# Shaping a minibinder against dynein axonemal light chain 1

The target was dynein axonemal light chain 1: MDASLSTLINCERLSLSTNCIEKIANLNGLKNLRILSLGRNNIKNLNGLEAVSETLEELWISYNLIEKLRGIHVMKKLKVLYMSNNLVKEWGEFVKLAELPELVDLVFVGNPLEEKYSAEGNWMEEATKRLPNLKKLDGNLVIKQDEDEGEGKN

The starting design was a 76-residue minibinder: MYYIKVFKKDGTKVTVPTDFDEPGTYGFLVRVGDHSAVLQFTVDKDGNVFLTIEIFYDENDNPVDSEDFTVTLEKD

Structure prediction before any mutation:
């Protein structure tokens, strides 16, 4: 990661996509950052994101090599997570997203976990059971009869 | 749709598509050959887009003269 990013102290939206990044670093000082795009890099873990955990509302990290979601829980303001085409294959990792109190919009298509349960016809059901606050999954509104939040919110 | 184009004097070029659909400050790290560009665009409430930060770095992250680079913004 390029240490020169610190010159962007007022930046609200930052694109680091398509830069062959392997490790997230050098985000300290970006105190206004709300939207971060890290798509199409070579990122394997989320270390380094804690630097923007107090402000970040959207993370676009699709097309990376992420298998584990350790550390995601610090992103307490995260509302939108687009992480399609990563390498998450276990429910034990997926359920860590439930620790995100504001997460309402998730794109997860193209992870091995999603592919397995979509082939069985139950991905939407199994994912939304584990993330009960989710309003949108893979571009589709989540409809829950008991709470009716998916129908009335958008 | 906008296209950010960064040209080096040696002919190296990179194009970064983007939308500036809301007012605010937008940062980009753009690799152009063995160099990097750190760019910031500011979008005002009328939708006008201004390049407000433009810094180029060599492979060792040392700032270099901008004379060897051109940045253009094209709207599709």
């Amino acid at each position: 990661m390029d240490a020169s990013l610190s010159t962007l102290i007022n930046c609200e939206r930052l694109s680091l996509s398509t830069n062959c990044i392997e490790k997230i670093a050098n985000l300290n000082g970006l105190k206004n950052l709300r939207i971060l795009s890290l798509g199409r890099n070579n990122i394997k873990n989320l270390n380094g994101l804690e630097a923007v955990s107090e402000t970040l509302e959207e993370l676009w990290i699709s097309y990376n090599l992420i298998e584990k979601l350790r550390g995601i829980h610090v992103m307490k303001k995260l509302k939108v997570l687009y992480m399609s085409n990563n390498l998450v294959k276990e429910w034990g990792e997926f359920v860590k997203l439930a620790e995100l109190p504001e997460l309402v919009d998730l794109v997860f298509v193209g992870n091995p976990l999603e592919e397995k349960y979509s082939a069985e016809g139950n991905w939407m059901e199994e994912a939304t059971k584990r993330l009960p606050n989710l309003k949108k999954l893979d571009g589709n509104l989540v409809i829950k009869q008991d709470e009716d939040e998916g129908e009335g919110k958008n | 749709m906008y296209y950010i184009k960064v040209f080096k004097k040696d002919g190296t070029k990179v194009t970064v598509p983007t939308d500036f659909d809301e007012p605010g400050t937008y940062g980009f790290l753009v690799r152009v050959g063995d160099h990097s560009a750190v760019l910031q665009f500011t979008v005002d409430k009328d939708g006008n887009v201004f390049l407000t930060i433009e810094i180029f770095y060599d492979e060792n992250d040392n700032p270099v003269d901008s004379e060897d680079f051109t940045v253009t913004l094209e709207k599709d």

All structures and binding changes described here were computed for each variant, not measured.

The site lay near the target's N-terminus. Binder strand 3 paired, backbone to backbone, with target Glu12, Arg13 and Ser15, and reached the target loop at Asn19. Binder strands 4 and 5 covered a helical patch around target Ser4, Thr7 and Leu8.

## Strand 3 and the target's strand edge

In trial 1, T25V improved predicted affinity. The binder's threonine had hydrogen-bonded to the backbone of target Asn10 and Glu12. Valine, similar in shape but nonpolar, instead packed against target Asn10 and Cys11 while preserving the strand pairing, which suggested that packing mattered more here than the hydroxyl. T25V was carried forward.

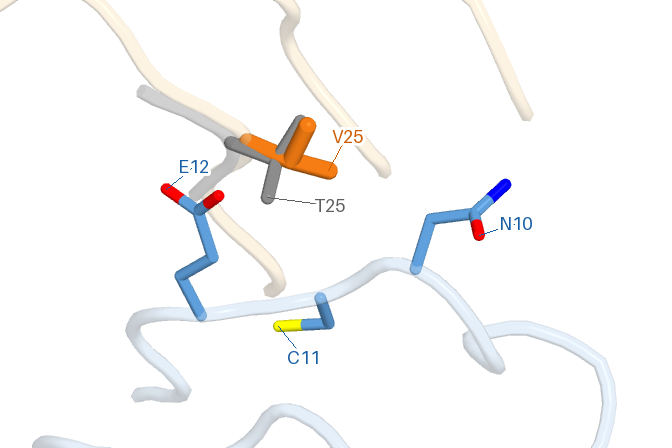
T25V beside target Asn10, Cys11 and Glu12, with the old side chain gray, the new one orange and target residues blue. These views use one predicted model apiece and draw its polar contacts as dashes; only those that persist from model to model count as bonds in the text.

Trial 2, R31P, left the modelled grip no tighter or looser and was not kept. Proline has no backbone NH to donate, and binder residue 31 lost its backbone hydrogen bond to target Asn19, but it still rested against that residue.

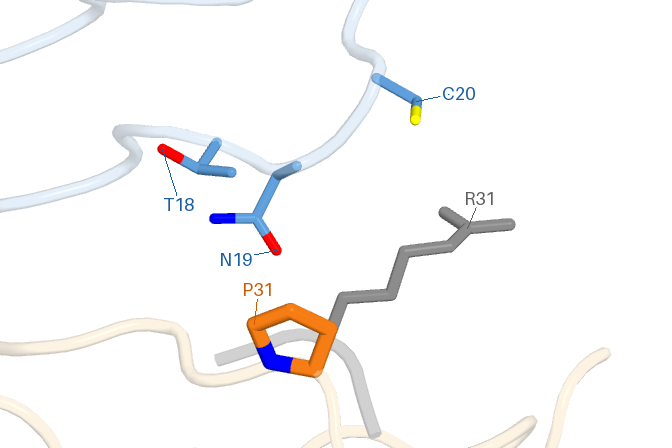
R31P beside target Thr18, Asn19 and Cys20.

Trial 3 combined E22D, G27A and P63E, and was predicted to bind less avidly than the best design so far. Binder Asp22 kept the salt bridge to target Arg13 without glutamate's packing, Ala27 added contact with target Cys11, and binder residue 63 made no steady contact. The binder also lost Asp21's salt bridge to target Arg13 and a backbone hydrogen bond from Val25 to target Glu12. The new methyl may have crowded the paired strands, but no substitution was isolated.

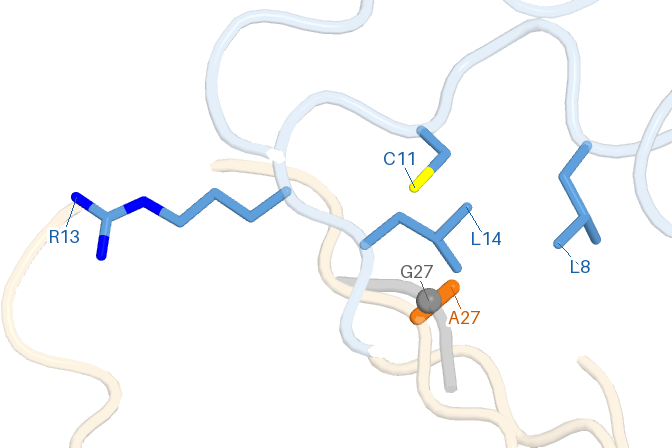
G27A among target Leu8, Cys11, Arg13 and Leu14.

In trial 4, V30M performed on par with the best design so far in the predictions and was not adopted. Both side chains only grazed target Asn19, so the extra length added no contact.

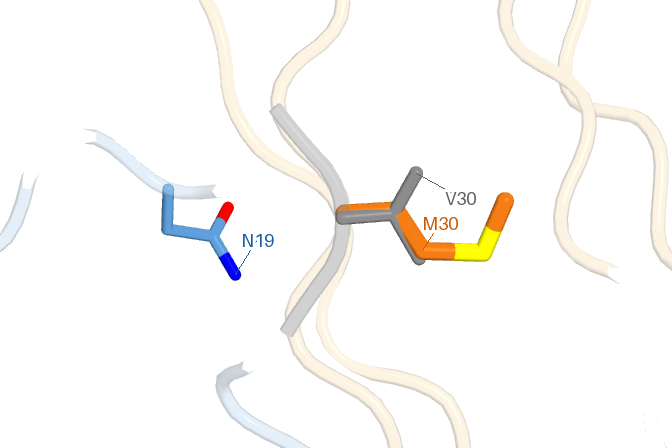
V30M near target Asn19.

## Around target Leu8 and the flanking loops

In trial 5, I53F sharply reduced predicted affinity. Both residues packed against target Leu8, but with phenylalanine present, binder Val38 lost its own contact there and binder Val25 lost a backbone hydrogen bond to target Glu12. The rigid ring probably displaced its neighbours.

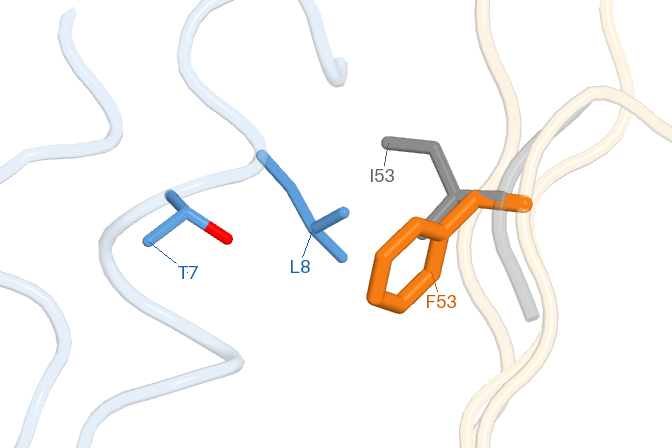
I53F beside target Thr7 and Leu8.

Trial 6, V30N, loosened the modelled grip. Asparagine brushed target Asn19 just as valine had, so the contacts did not explain the loss.

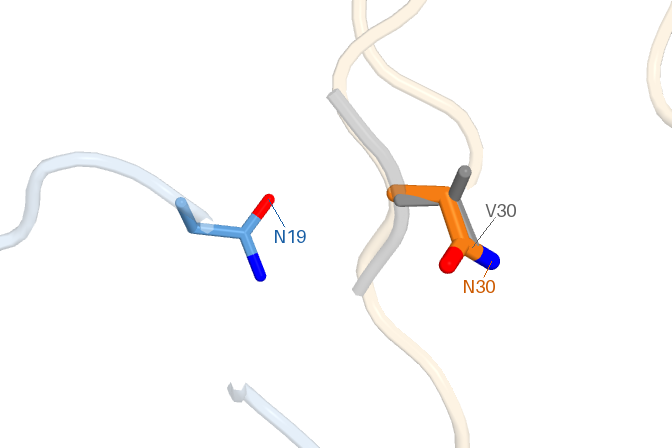
V30N near target Asn19.

Trial 7 brought G24R, V25Q and Y57W, and was expected to bind far less avidly. Previously, binder Gly24 had skimmed target Glu12, Val25 had packed against target Asn10 and Cys11, and Tyr57 had leaned on target Asp2. The variant could not be placed reliably, leaving its contacts unknown. All three residues grew, so crowding was one possible cause.

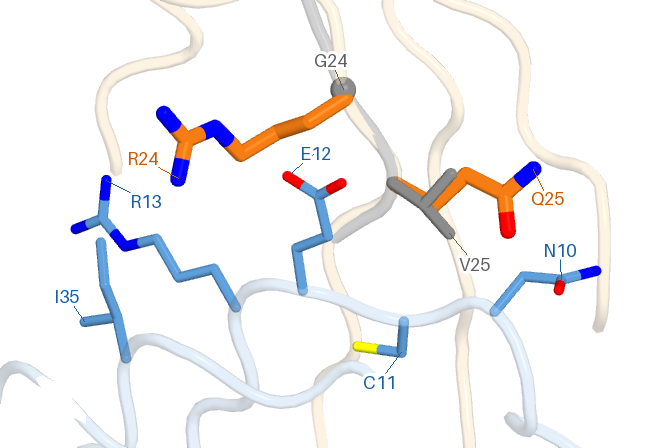
V25Q and G24R with target Asn10, Cys11, Glu12, Arg13 and Ile35.

In trial 8, the variant with E22D, L29V, I53M and D61S was computed to perform worse than the best design so far. Binder Met53 reached target Thr7 as well as Leu8, and binder Ser61 gained a hydrogen bond to target Asp2. However, the shorter Val29 stopped packing against target Asn19, and binder Asp21 lost its salt bridge, although Asp22 kept its own. Gains at the margins apparently failed to offset these losses.

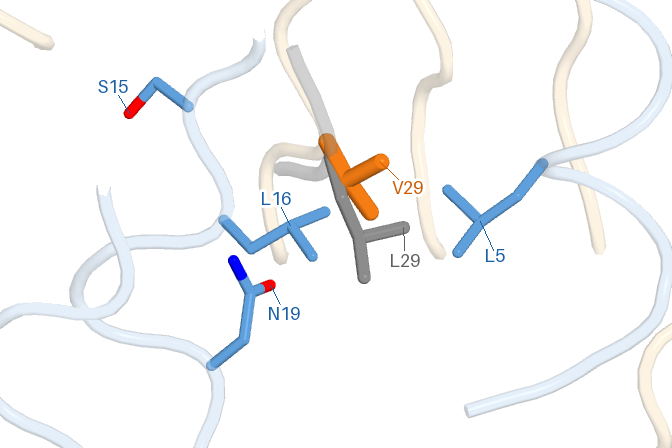
L29V among target Leu5, Ser15, Leu16 and Asn19.

Predicted affinity fell in trial 9, after V25T, I53V, D61N and P63E. Binder Thr25 traded packing for its original hydrogen bonds, and Val53 no longer reached target Leu8. Binder residue 61 shifted its faint contact from target Asp2 to Met1, while Glu63 found no steady partner. Undoing trial 1 plausibly contributed, as did uncovering the target leucine.

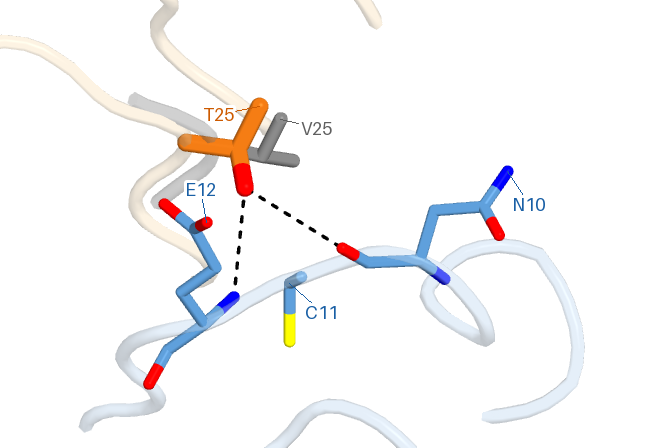
V25T beside target Asn10, Cys11 and Glu12.

## The helical patch and the Asn19 loop

Trial 10, with V30H, V38M and I55L, gave a looser predicted grip. Binder Met38 added target Ser4 to valine's contacts with Leu5 and Leu8, but binder Leu55 nearly lost touch with target Thr7. Binder His30 only grazed target Asn19, and Leu29 stopped packing there. The cost could not be assigned to one substitution.

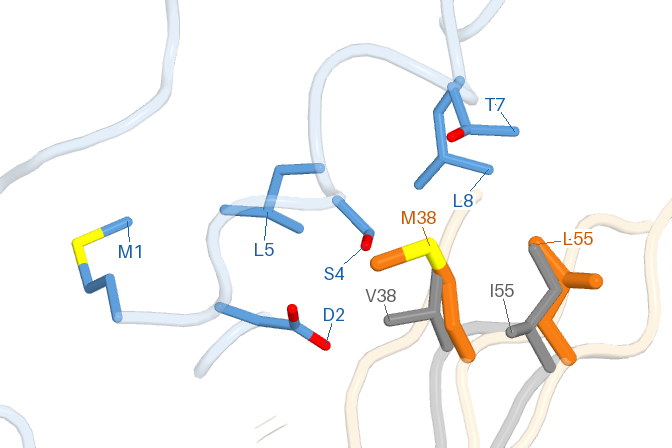
V38M and I55L with target Ser4, Leu5, Thr7 and Leu8.

The V30S variant of trial 11 was predicted to bind less avidly, although its faint contact with target Asn19 was unchanged. Since methionine had been tolerated and asparagine had not, binder position 30 seemed to prefer nonpolar side chains, perhaps to support the binder's own fold.

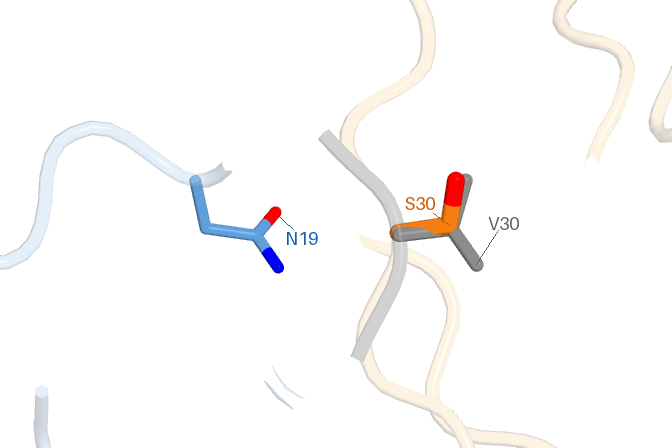
V30S near target Asn19.

Trial 12 combined E22D, V38L, L39K and Y57F, and performed far worse in the predictions. Binder Leu38 and Phe57 both gained contact with target Ser4. Meanwhile, target Arg13 lost packing from binder residue 22 and its salt bridge with Asp21, and binder Lys39 lost leucine's light touch on target Leu8. Side chains alternate faces along a strand, so this lysine may have pointed a charge into the binder's core.

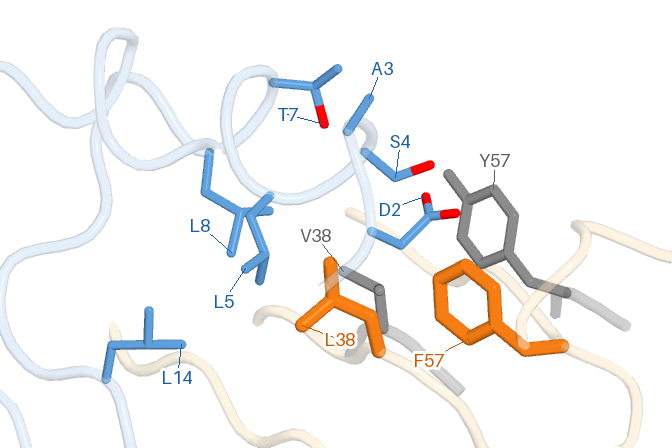
V38L and Y57F with target Asp2, Ser4, Leu5 and Leu8.

Predicted affinity rose in trial 13, after V38L, I55F and S66K. Binder Leu38 spanned target Ser4, Leu5 and Leu8, where valine had reached only the leucines. Binder Phe55 merely skimmed target Ser4 and Thr7, Lys66 made no steady contact, and Val25 lost a backbone hydrogen bond to target Glu12. Leucine's broader nonpolar coverage was the most visible gain, though it was not tested alone. All three substitutions were carried forward.

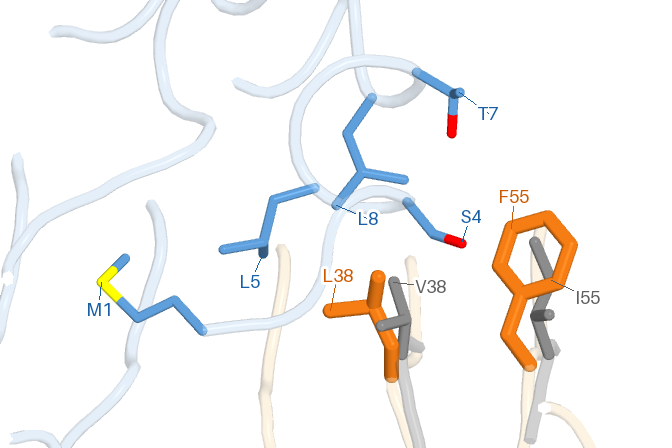
V38L and I55F with target Met1, Ser4, Leu5, Thr7 and Leu8.

Trial 14 tried R31P on this new background, and the modelled grip was about the same. Proline and arginine both lay against target Asn19, suggesting that the charge was dispensable. The binder kept Arg31.

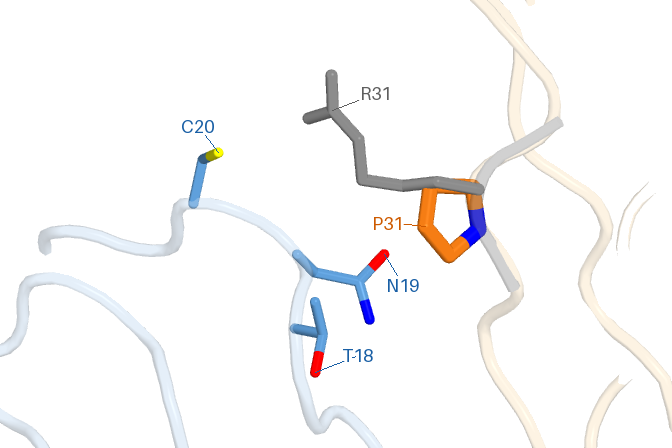
R31P beside target Thr18, Asn19 and Cys20.

## Across the binder's sheet

Trial 15, with V25T, F28Y, R31P and L38V, was expected to bind far less avidly than the best design so far. Binder Tyr28 and Pro31 preserved the contacts with target Ser15 and Asn19, and Tyr57 gained one with target Ser4. But Thr25 gave up packing against target Asn10 and Cys11, and Val38 held only target Leu8. These two reversions were the likeliest causes.

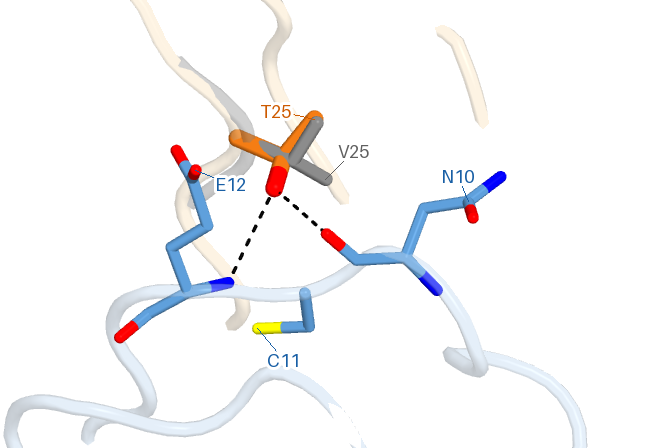
V25T beside target Asn10, Cys11 and Glu12.

In trial 16, Y26R, F28R, R31E and F55Y together performed far worse in the predictions. Binder Tyr26, Phe28 and Arg31 had rested against target Arg13, Ser15 and Asn19 respectively, with Phe55 skimming the helix. No dependable arrangement emerged for the variant. Replacing aromatic rings with positive charges near target Arg13 may have caused repulsion.

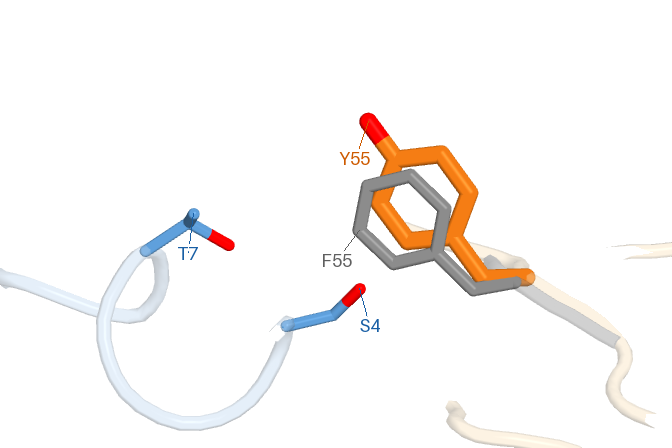
F55Y near target Ser4 and Thr7, with the variant laid onto the earlier design's pose.

In trial 17, F20L, F28Y, V30I and I53K improved predicted affinity. Binder Lys53 exchanged isoleucine's packing against target Leu8 for a hydrogen bond to the backbone of target Thr7. Tyr28 still lay against target Ser15, Ile30 still grazed target Asn19, and binder residue 20 made no steady contact. Binder Val25 regained its backbone hydrogen bond to target Glu12, while Asp21 lost its salt bridge, which was evidently not essential. A flexible lysine suits an exposed carbonyl near a helix end, but the gain belonged to the group, and all four were carried forward.

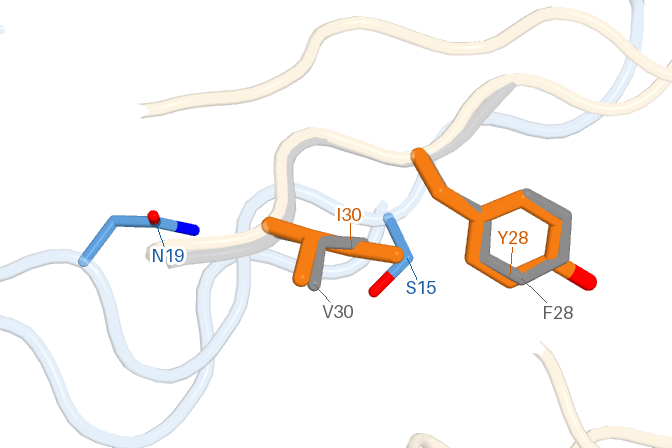
F28Y and V30I with target Ser15 and Asn19.

Trial 18, with V25T, R31P and L38V, greatly loosened the modelled grip. This time binder Thr25 kept valine's contacts, and Pro31 stayed against target Asn19. Binder Val38 held target Leu5 but lost Ser4 and Leu8, although binder Tyr57 picked up that serine. The shorter side chain at position 38 was therefore the leading suspect.

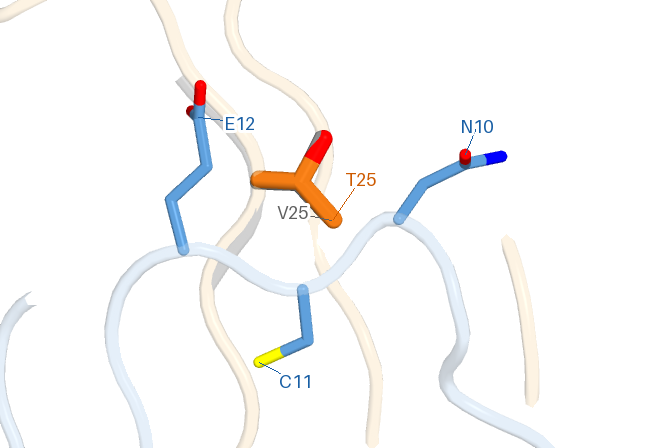
V25T beside target Asn10, Cys11 and Glu12.

## The whole interface

The best design overall came from trial 17: MYYIKVFKKDGTKVTVPTDLDEPGVYGYLIRVGDHSALLQFTVDKDGNVFLTKEFFYDENDNPVDKEDFTVTLEKD

It carried F20L, T25V, F28Y, V30I, V38L, I53K, I55F and S66K. Its interface was confidently modelled, and it was predicted to bind far better than the starting design.

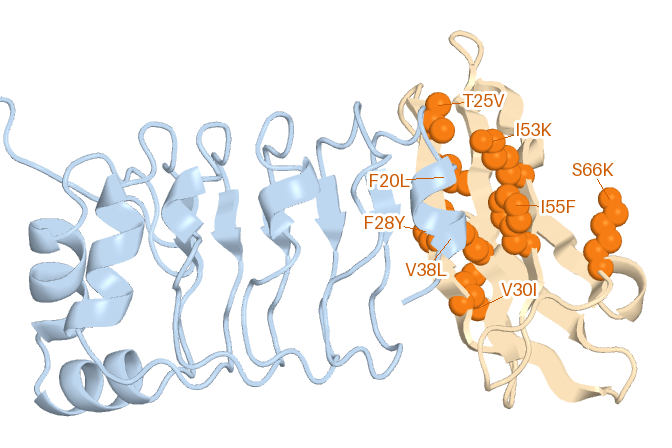
The final complex, with the target pale blue, the binder pale orange and side chains that differ from the start as orange spheres.

The predictions favored a binder whose residues 25 to 29 paired with the target's strand edge. That stretch carried valine at 25 against target Asn10 and Cys11, aromatics at 26 and 28 over target Arg13 and Ser15, glycine at 27, and leucine at 29 reaching target Leu16 and Asn19. Over the helix, the favored binder had Leu38 covering target Ser4, Leu5 and Leu8, Lys53 bonding to the target backbone at Thr7, and Tyr57 bonding to target Asp2 and Ser4. Among the gains, only T25V was isolated.

The predictions disfavored small polar residues at binder position 30 and phenylalanine at 53. They also disfavored combinations that shortened residue 22 or 29, returned to Thr25 and Val38, or replaced the aromatics of strand 3 with arginine.